# Shaping a nanobody against a PspA/IM30 family protein

The target is a PspA/IM30 family protein from Rubrobacteraceae, possibly a single domain of it: MGTIRLRSFPGVARRAIGRLFGRRKKAPTPDMALISRAASAIREYASEHAALFERAERLREKADRLERAGIPSESAANRAERARMEVETGLLALRASFASSAGGSAGERAFDHEVERLYPTLGVPGQ

The starting binder is a 113-residue nanobody: DVQLQASGGGSVQAGGSLRLSCVASQNISRFKELGWYRQVPGSQRERVALIRDGRTYYAGSVEGRFTISRDNAKNSIYLQMNNLKPEDSAVYYCRAIKSWSYWGQGTQVTVSS

This is the structural model for those sequences.
């Protein structure tokens, strides 16, 4: 047992260490300082753009409700998608800036880890 | 991280058929959504078809003519386009959603009247 030392992985779904033991190290060991810095950058950005994030969440929830009710609305889905794309575009620009100043590829992985943790429904209308 | 390669576009006469393919670099069973979008110059990209939670959804303009499908063994998403109309001419983009939206590079479909 002591001969196996796991390296950490980024991401909530990627925090599950059980996936690692057979396949080896596709992902480098996450830097916990980078993860903390990514979370801070994302939360600050979301605070600065709170209206954008709130609108995207509201539109997504509306599209979800209509779908669950069996009366999906193409208009509601399209509006939710456009709002989600605005959020995603802004976060991808922040990701590029963050990685450029912090860790390169490791920064990108830390950023993606924290986006999925903080916004697990980002990316789909009606989810 | 996730790469999508779209193919299968081309030129066809109205009433014809085309099948678009999109190969992903990762197992597609883990993706939250898989879909096809299209864009003509000067317009916003529009949703054509998607698979989410085992259900399929279509834009009204293509319902009954287009069929989206997936093959998990080949990490591929397909769009079967039948009874094509000149209005279907566009660049078609496959999309997959996991952490982010990942987009294919696009494949041109041109339908002549």
């Amino acid at each position: 047992m002591g001969t196996i030392r796991l390296r950490s992985f980024p991401g909530v779904a990627r925090r599950a260490i059980g996936r690692l033991f057979g396949r080896r190290k596709k992902a480098p060991t996450p830097d916990m300082a980078l993860i903390s810095r990514a979370a801070s950058a994302i939360r600050e950005y979301a605070s600065e753009h709170a209206a954008l994030f709130e609108r995207a969440e509201r539109l997504r929830e509306k599209a979800d409700r209509l779908e669950r009710a069996g009366i999906p609305s193409e208009s509601a889905a399209n509006r939710a998608e456009r709002a989600r794309m605005e959020v995603e575009t802004g976060l991808l620009a922040l990701r590029a800036s963050f990685a450029s100043s912090a860790g390169g590829s490791a920064g990108e992985r830390a950023f993606d880890h924290e986006v999925e943790r903080l916004y697990p429904t980002l990316g789909v209308p009606g989810q | 991280d996730v790469q999508l390669q779209a193919s299968g576009g081309g030129s066809v006469q109205a009433g014809g058929s085309l099948r678009l393919s999109c190969v992903a670099s990762q197992n597609i069973s883990r993706f939250k959504e898989l879909g096809w979008y299209r864009q003509v110059p000067g317009s916003q990209r529009e949703r054509v078809a998607l698979i989410r939670d085992g259900r399929t959804y279509y834009a009204g303009s293509v319902e009954g003519r287009f069929t989206i499908s997936r093959d998990n063994a080949k990490n591929s998403i397909y769009l079967q386009m039948n009874n094509l109309k000149p209005e279907d001419s566009a660049v078609y983009y496959c999309r997959a959603i996991k952490s982010w939206s990942y987009w294919g590079q696009g494949t041109q479909v041109t339908v002549s009247s």

Numbering runs sequentially along each chain, not by an antibody scheme. Every structure and binding outcome here comes from prediction, and none has been measured.

The nanobody starts with CDR3 against the target's helices. Its W100 lies among target residues E88, L91, L92, R95, F111, D112 and V115, while its S99 and S101 form hydrogen bonds on either side. In CDR2, R52, R55 and Y57 gather around target E67. In CDR1, K32 hydrogen-bonds to the backbone of P120, in a target loop.

## CDR3 and its surroundings

For binding to the target, the first edit, S99I, is predicted to be beneficial. Serine hydrogen-bonds to target E116, whereas isoleucine rests against both D112 and E116. Acidic side chains have carbon stems, and covering them may be worth more than an exposed hydrogen bond. The pose shifts and binder Y57 loses its hydrogen bond to target E67, but this design becomes the baseline.

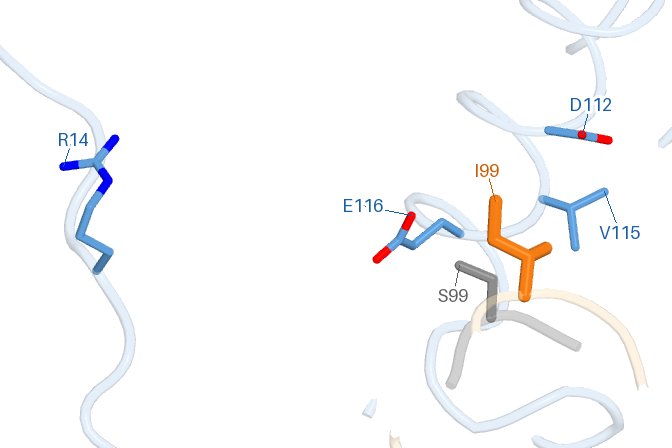
S99I near target D112, V115 and E116, with the old side chain in gray, the new one in orange and target residues in blue. Only one of the repeated predictions is pictured each time, with dashes for its possible hydrogen bonds; the description keeps to bonds found in a majority of the models.

The sequence containing W100A is predicted to bind far more loosely. Tryptophan spreads across a largely hydrophobic patch, including target L91, L92, F111, V115 and L122, and hydrogen-bonds to D112. With alanine, no reliable pose emerges. A methyl group cannot fill that space, which suggests the tryptophan anchors the interface, and it stays.

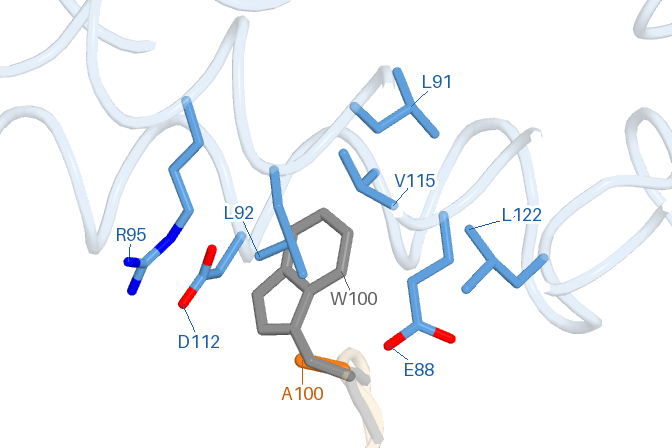
W100A laid onto the earlier design's pose, with target E88, L91, L92, R95, D112, V115 and L122.

With I97L in place, the binder is expected to bind better. In the baseline, isoleucine only grazes target R84, but leucine settles against R84, G123 and V124. Branching farther from the backbone seems to suit this gap between helix and loop. As the pose adjusts, binder R52 reaches target V124 and W100 lets go of target L122. Leucine joins the baseline.

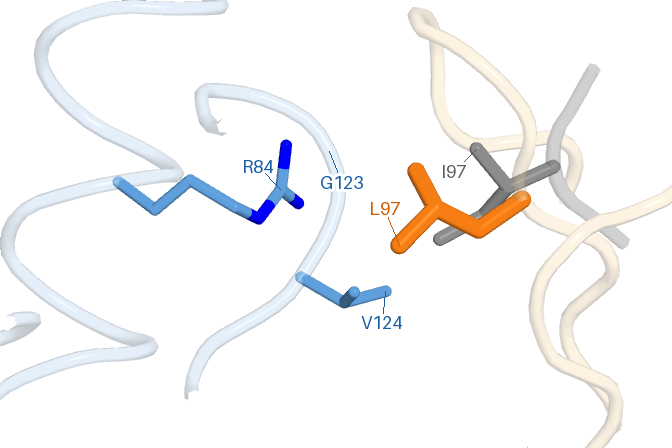
I97L beside target R84, G123 and V124.

Together, R52S, Y57S and S101R are predicted to be very harmful, and the complex has no dependable pose. The serines remove side chains that hold target E67, while the arginine replaces a small residue hydrogen-bonded to target R84 and E88. Lost contacts, crowding or repulsion from R84 could each contribute. The baseline stands.

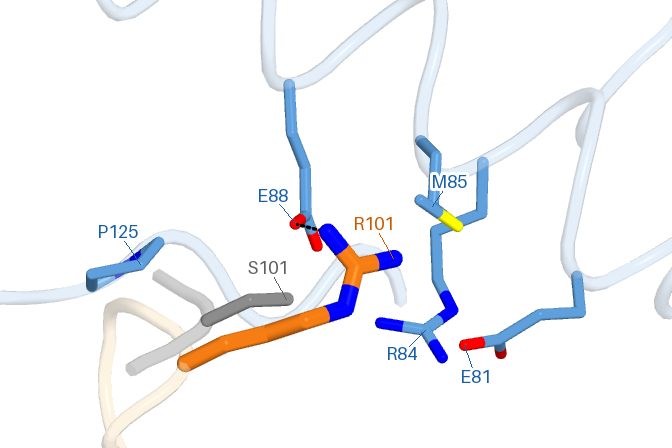
S101R with target E81, R84, M85, E88 and P125.

The design carrying I99V binds about as tightly as the baseline in the model. Valine trades contact with target D112 for V115 and keeps E116, while a shifted pose adds a backbone hydrogen bond between binder R47 and target N78. Either branched hydrophobic residue appears adequate, and isoleucine stays.

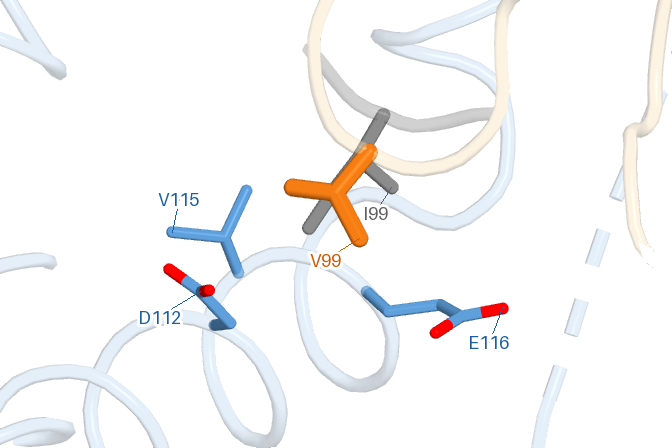
I99V next to target D112, V115 and E116.

With L97Y, predicted binding is worse. Tyrosine hydrogen-bonds to the backbone of target L122 and G123, but gives up leucine's contacts with R84 and V124. The pose moves, and although binder E33 and Y37 gain polar contacts, S101 loses its hydrogen bond to target R84. The ring may be too bulky for the earlier fit, so leucine remains.

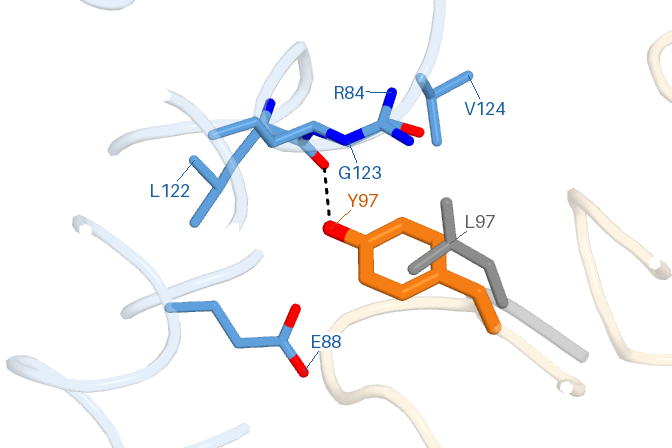
L97Y among target R84, E88, L122, G123 and V124.

## The three loops and the framework

The combination of D53G, Y57V and S101T is predicted to help binding. Threonine preserves serine's hydrogen bonds to target R84 and E88 and adds contact with M85, plausibly through its extra methyl group. Valine at 57 largely withdraws from target E67, and position 53 has no lasting contact either way.

In the shifted pose, binder K32 forms a salt bridge with target E116, and framework residues Y37 and R47 engage target E81 and N78. No single edit can take the credit, and all three enter the baseline.

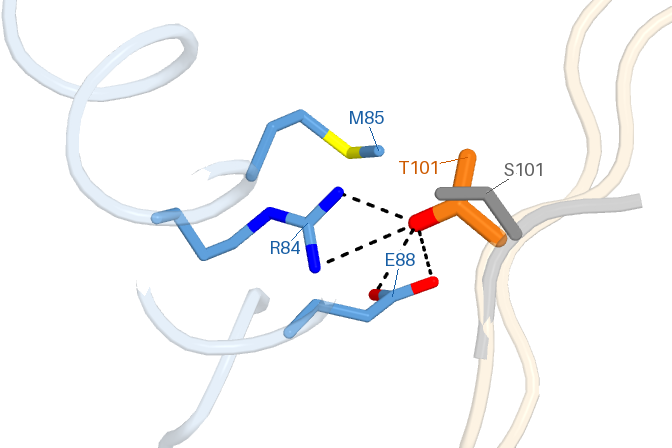
S101T with target R84, M85 and E88.

The sequence containing E33V, G53N and K98R is computed to bind more loosely. Valine firms up a faint contact with target P125, arginine gains a salt bridge to target E116, and asparagine finds no steady partner. Meanwhile, binder Y37, Q44 and R47 lose contacts with target E81, R82 and E67, respectively. Those framework losses may outweigh the gains, and the edits are dropped.

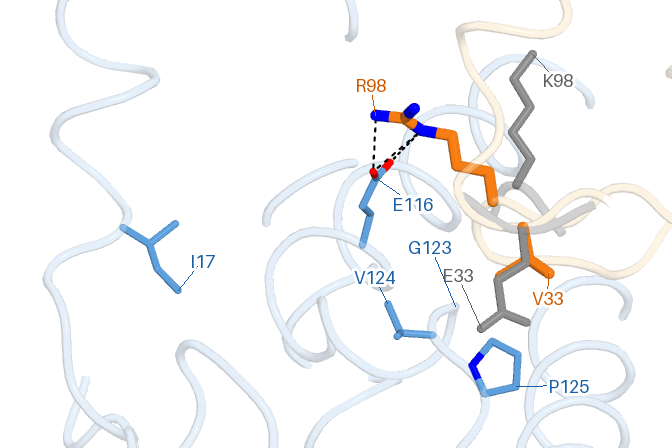
E33V and K98R with target I17, E116, G123, V124 and P125.

With R30I in place, the binder is expected to bind much as before. Neither side chain at this CDR1 position touches the target consistently, so swapping charge for hydrophobicity has little to act on. The baseline keeps arginine.

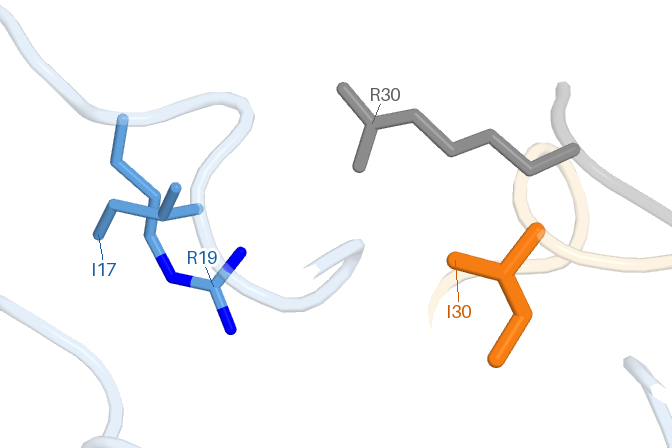
R30I with target I17 and R19.

For predicted binding, T56I is of little consequence. This CDR2 position makes no stable contact with either residue. The salt bridge from binder K32 to target E116 disappears, suggesting it is dispensable on its own. Threonine is retained.

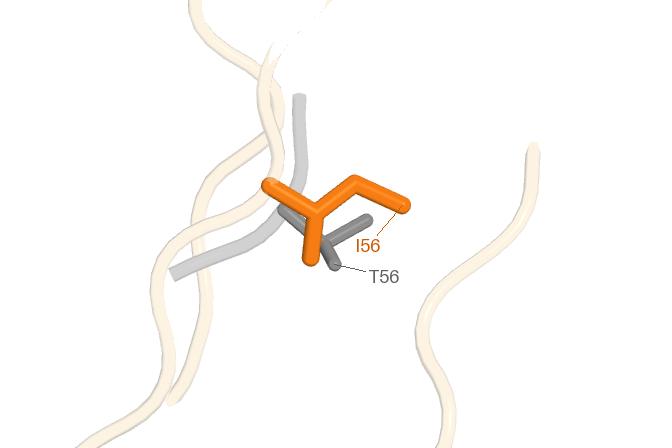
T56I, with no target residue close enough to be drawn.

The R30W design is modelled to bind with roughly unchanged tightness. Even a large ring finds no lasting partner here. Elsewhere, binder L97 picks up target R84 and K32 loses its hydrogen bond to target P120. The baseline is unchanged.

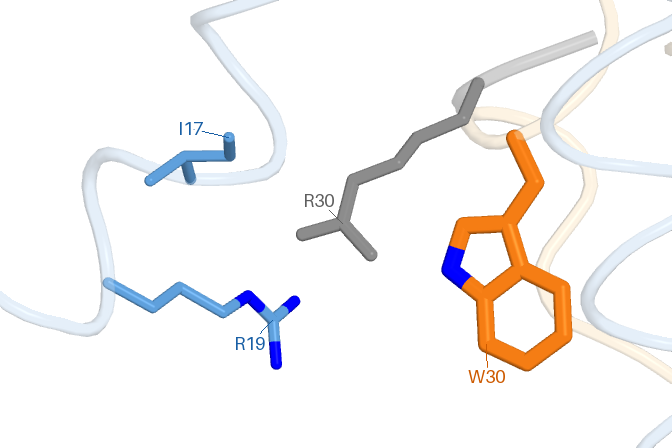
R30W with target I17 and R19.

## CDR3, CDR2 and the target's charged residues

With T101Y, the binder is predicted to bind worse. Tyrosine lies against target R84 and M85 and keeps the backbone hydrogen bond to E88, but loses threonine's side-chain hydrogen bonds to R84 and E88. Its hydroxyl probably sits too far out to replace them. The pose shifts, exchanging framework contacts for new salt bridges, and threonine stays.

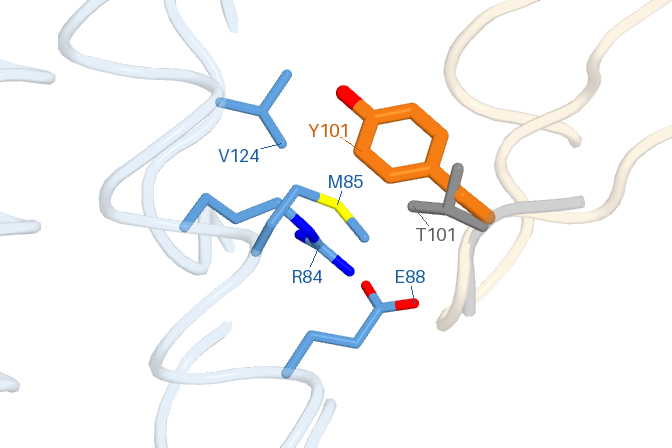
T101Y beside target R84, M85, E88 and V124.

Taken together, R30I, V57Y and I99Q are predicted to be harmful. Isoleucine at 30 remains out of contact and tyrosine returns to target E67, while glutamine touches D112 but loses E116. Contacts from binder K32, Y37 and Q44 also go. Since R30I alone changed little, positions 57 and 99 are the likelier causes. None of these edits is kept.

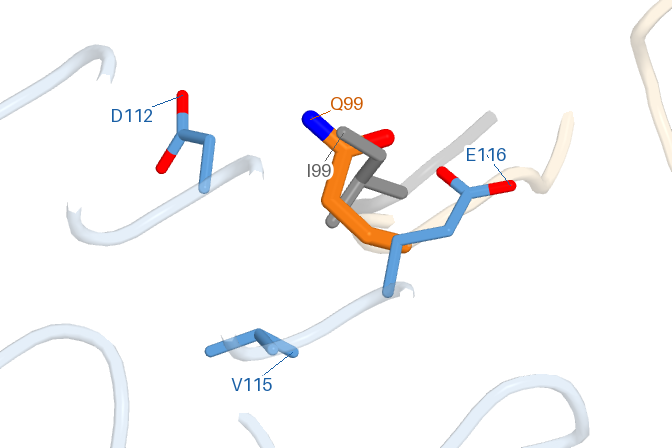
I99Q near target D112, V115 and E116.

The sequence with R52K is expected to bind about as tightly as the baseline. Lysine keeps the salt bridge to target E67 and adds one to D64, while giving up arginine's contact with P125. Either positive side chain appears to suit this acidic patch. Arginine remains.

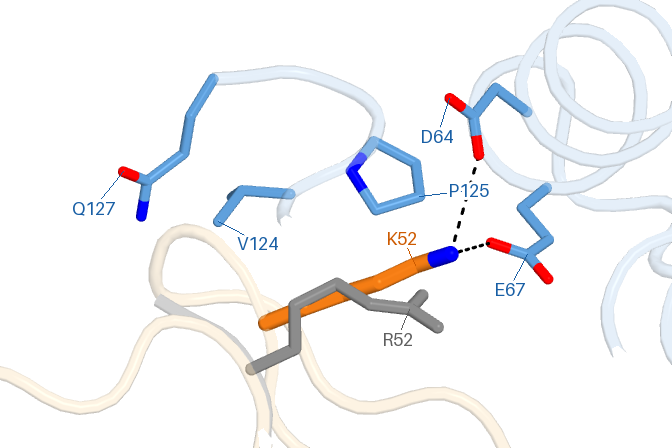
R52K with target D64, E67, V124, P125 and Q127.

With V57A, L97V and I99T in place, modelled binding is worse. Alanine loses a marginal contact with target E67, and valine only brushes target V124, where leucine sat firmly. Threonine gains hydrogen bonds to target E116, but the pose shifts and binder Y37, R47 and A59 lose contacts. Shorter side chains may loosen the fit, though their effects cannot be separated. The baseline holds.

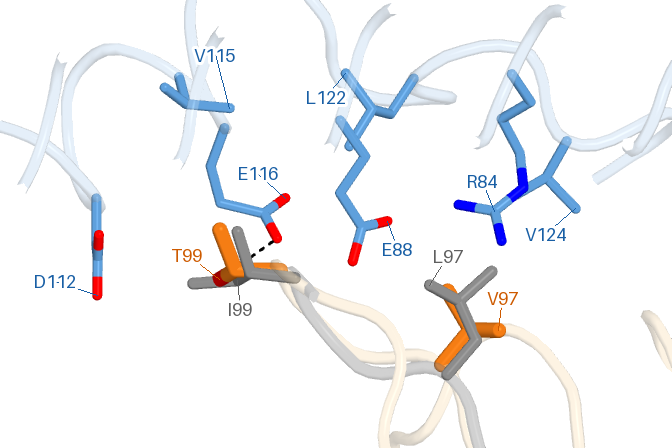
I99T and L97V with target R84, E88, D112, V115, E116, L122 and V124.

For binding to the target, R52L is predicted to be detrimental. Leucine cannot form the salt bridge to target E67 and only skims V124 and P125. The pose moves, costing contacts from binder K32, Y37 and Q44. Alongside the lysine result, this points to positive charge as the useful feature here, and arginine stays.

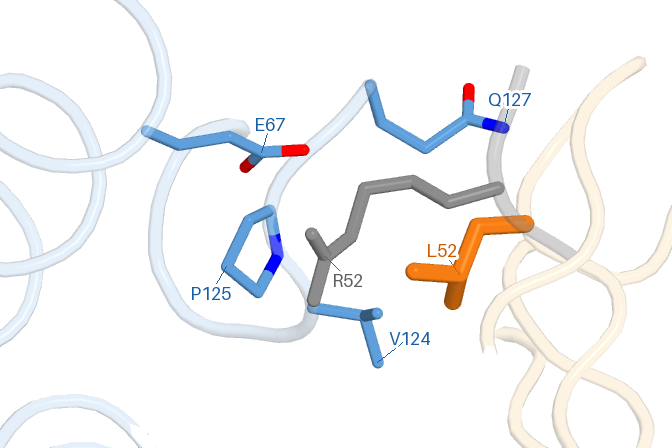
R52L near target E67, V124, P125 and Q127.

## What the target wants

The best design carries D53G, Y57V, I97L, S99I and S101T. It has a confidently modelled interface and is predicted to bind far better than the start: DVQLQASGGGSVQAGGSLRLSCVASQNISRFKELGWYRQVPGSQRERVALIRGGRTVYAGSVEGRFTISRDNAKNSIYLQMNNLKPEDSAVYYCRALKIWTYWGQGTQVTVSS

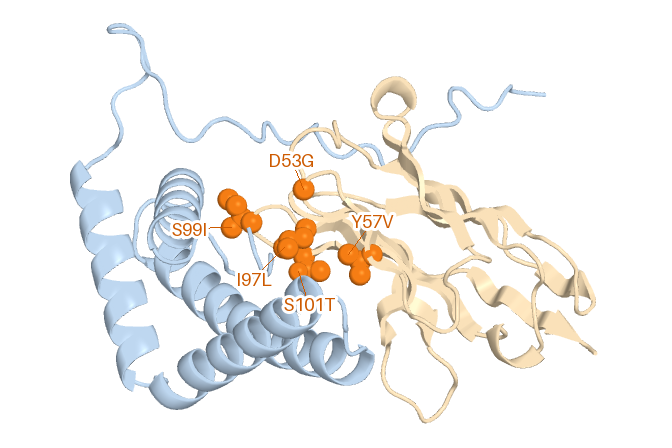
The whole final complex, with the target in pale blue, the binder in pale orange and side chains that differ from the start as orange spheres.

The predictions favor an interface centered on CDR3, with tryptophan at binder position 100 covering the patch around target L91, L92, F111 and V115. Around it, they favor leucine at 97 against target V124, isoleucine or valine at 99 against target E116, and a small hydroxyl-bearing residue at 101 for target R84 and E88. The best design uses threonine there, which also reaches target M85.

Beyond CDR3, they favor arginine or lysine at binder position 52, facing target E67. Framework residues Y37, Q44 and R47 extend the interface, and several designs with weaker predicted binding lose their contacts. Binder positions 30 and 56 make little difference in the edits tried.

The models argue against shrinking W100 to alanine, putting tyrosine at 97 or 101, or removing the charge at 52. A new hydrogen bond or salt bridge is no guarantee of better predicted binding, especially when the surrounding fit is disturbed.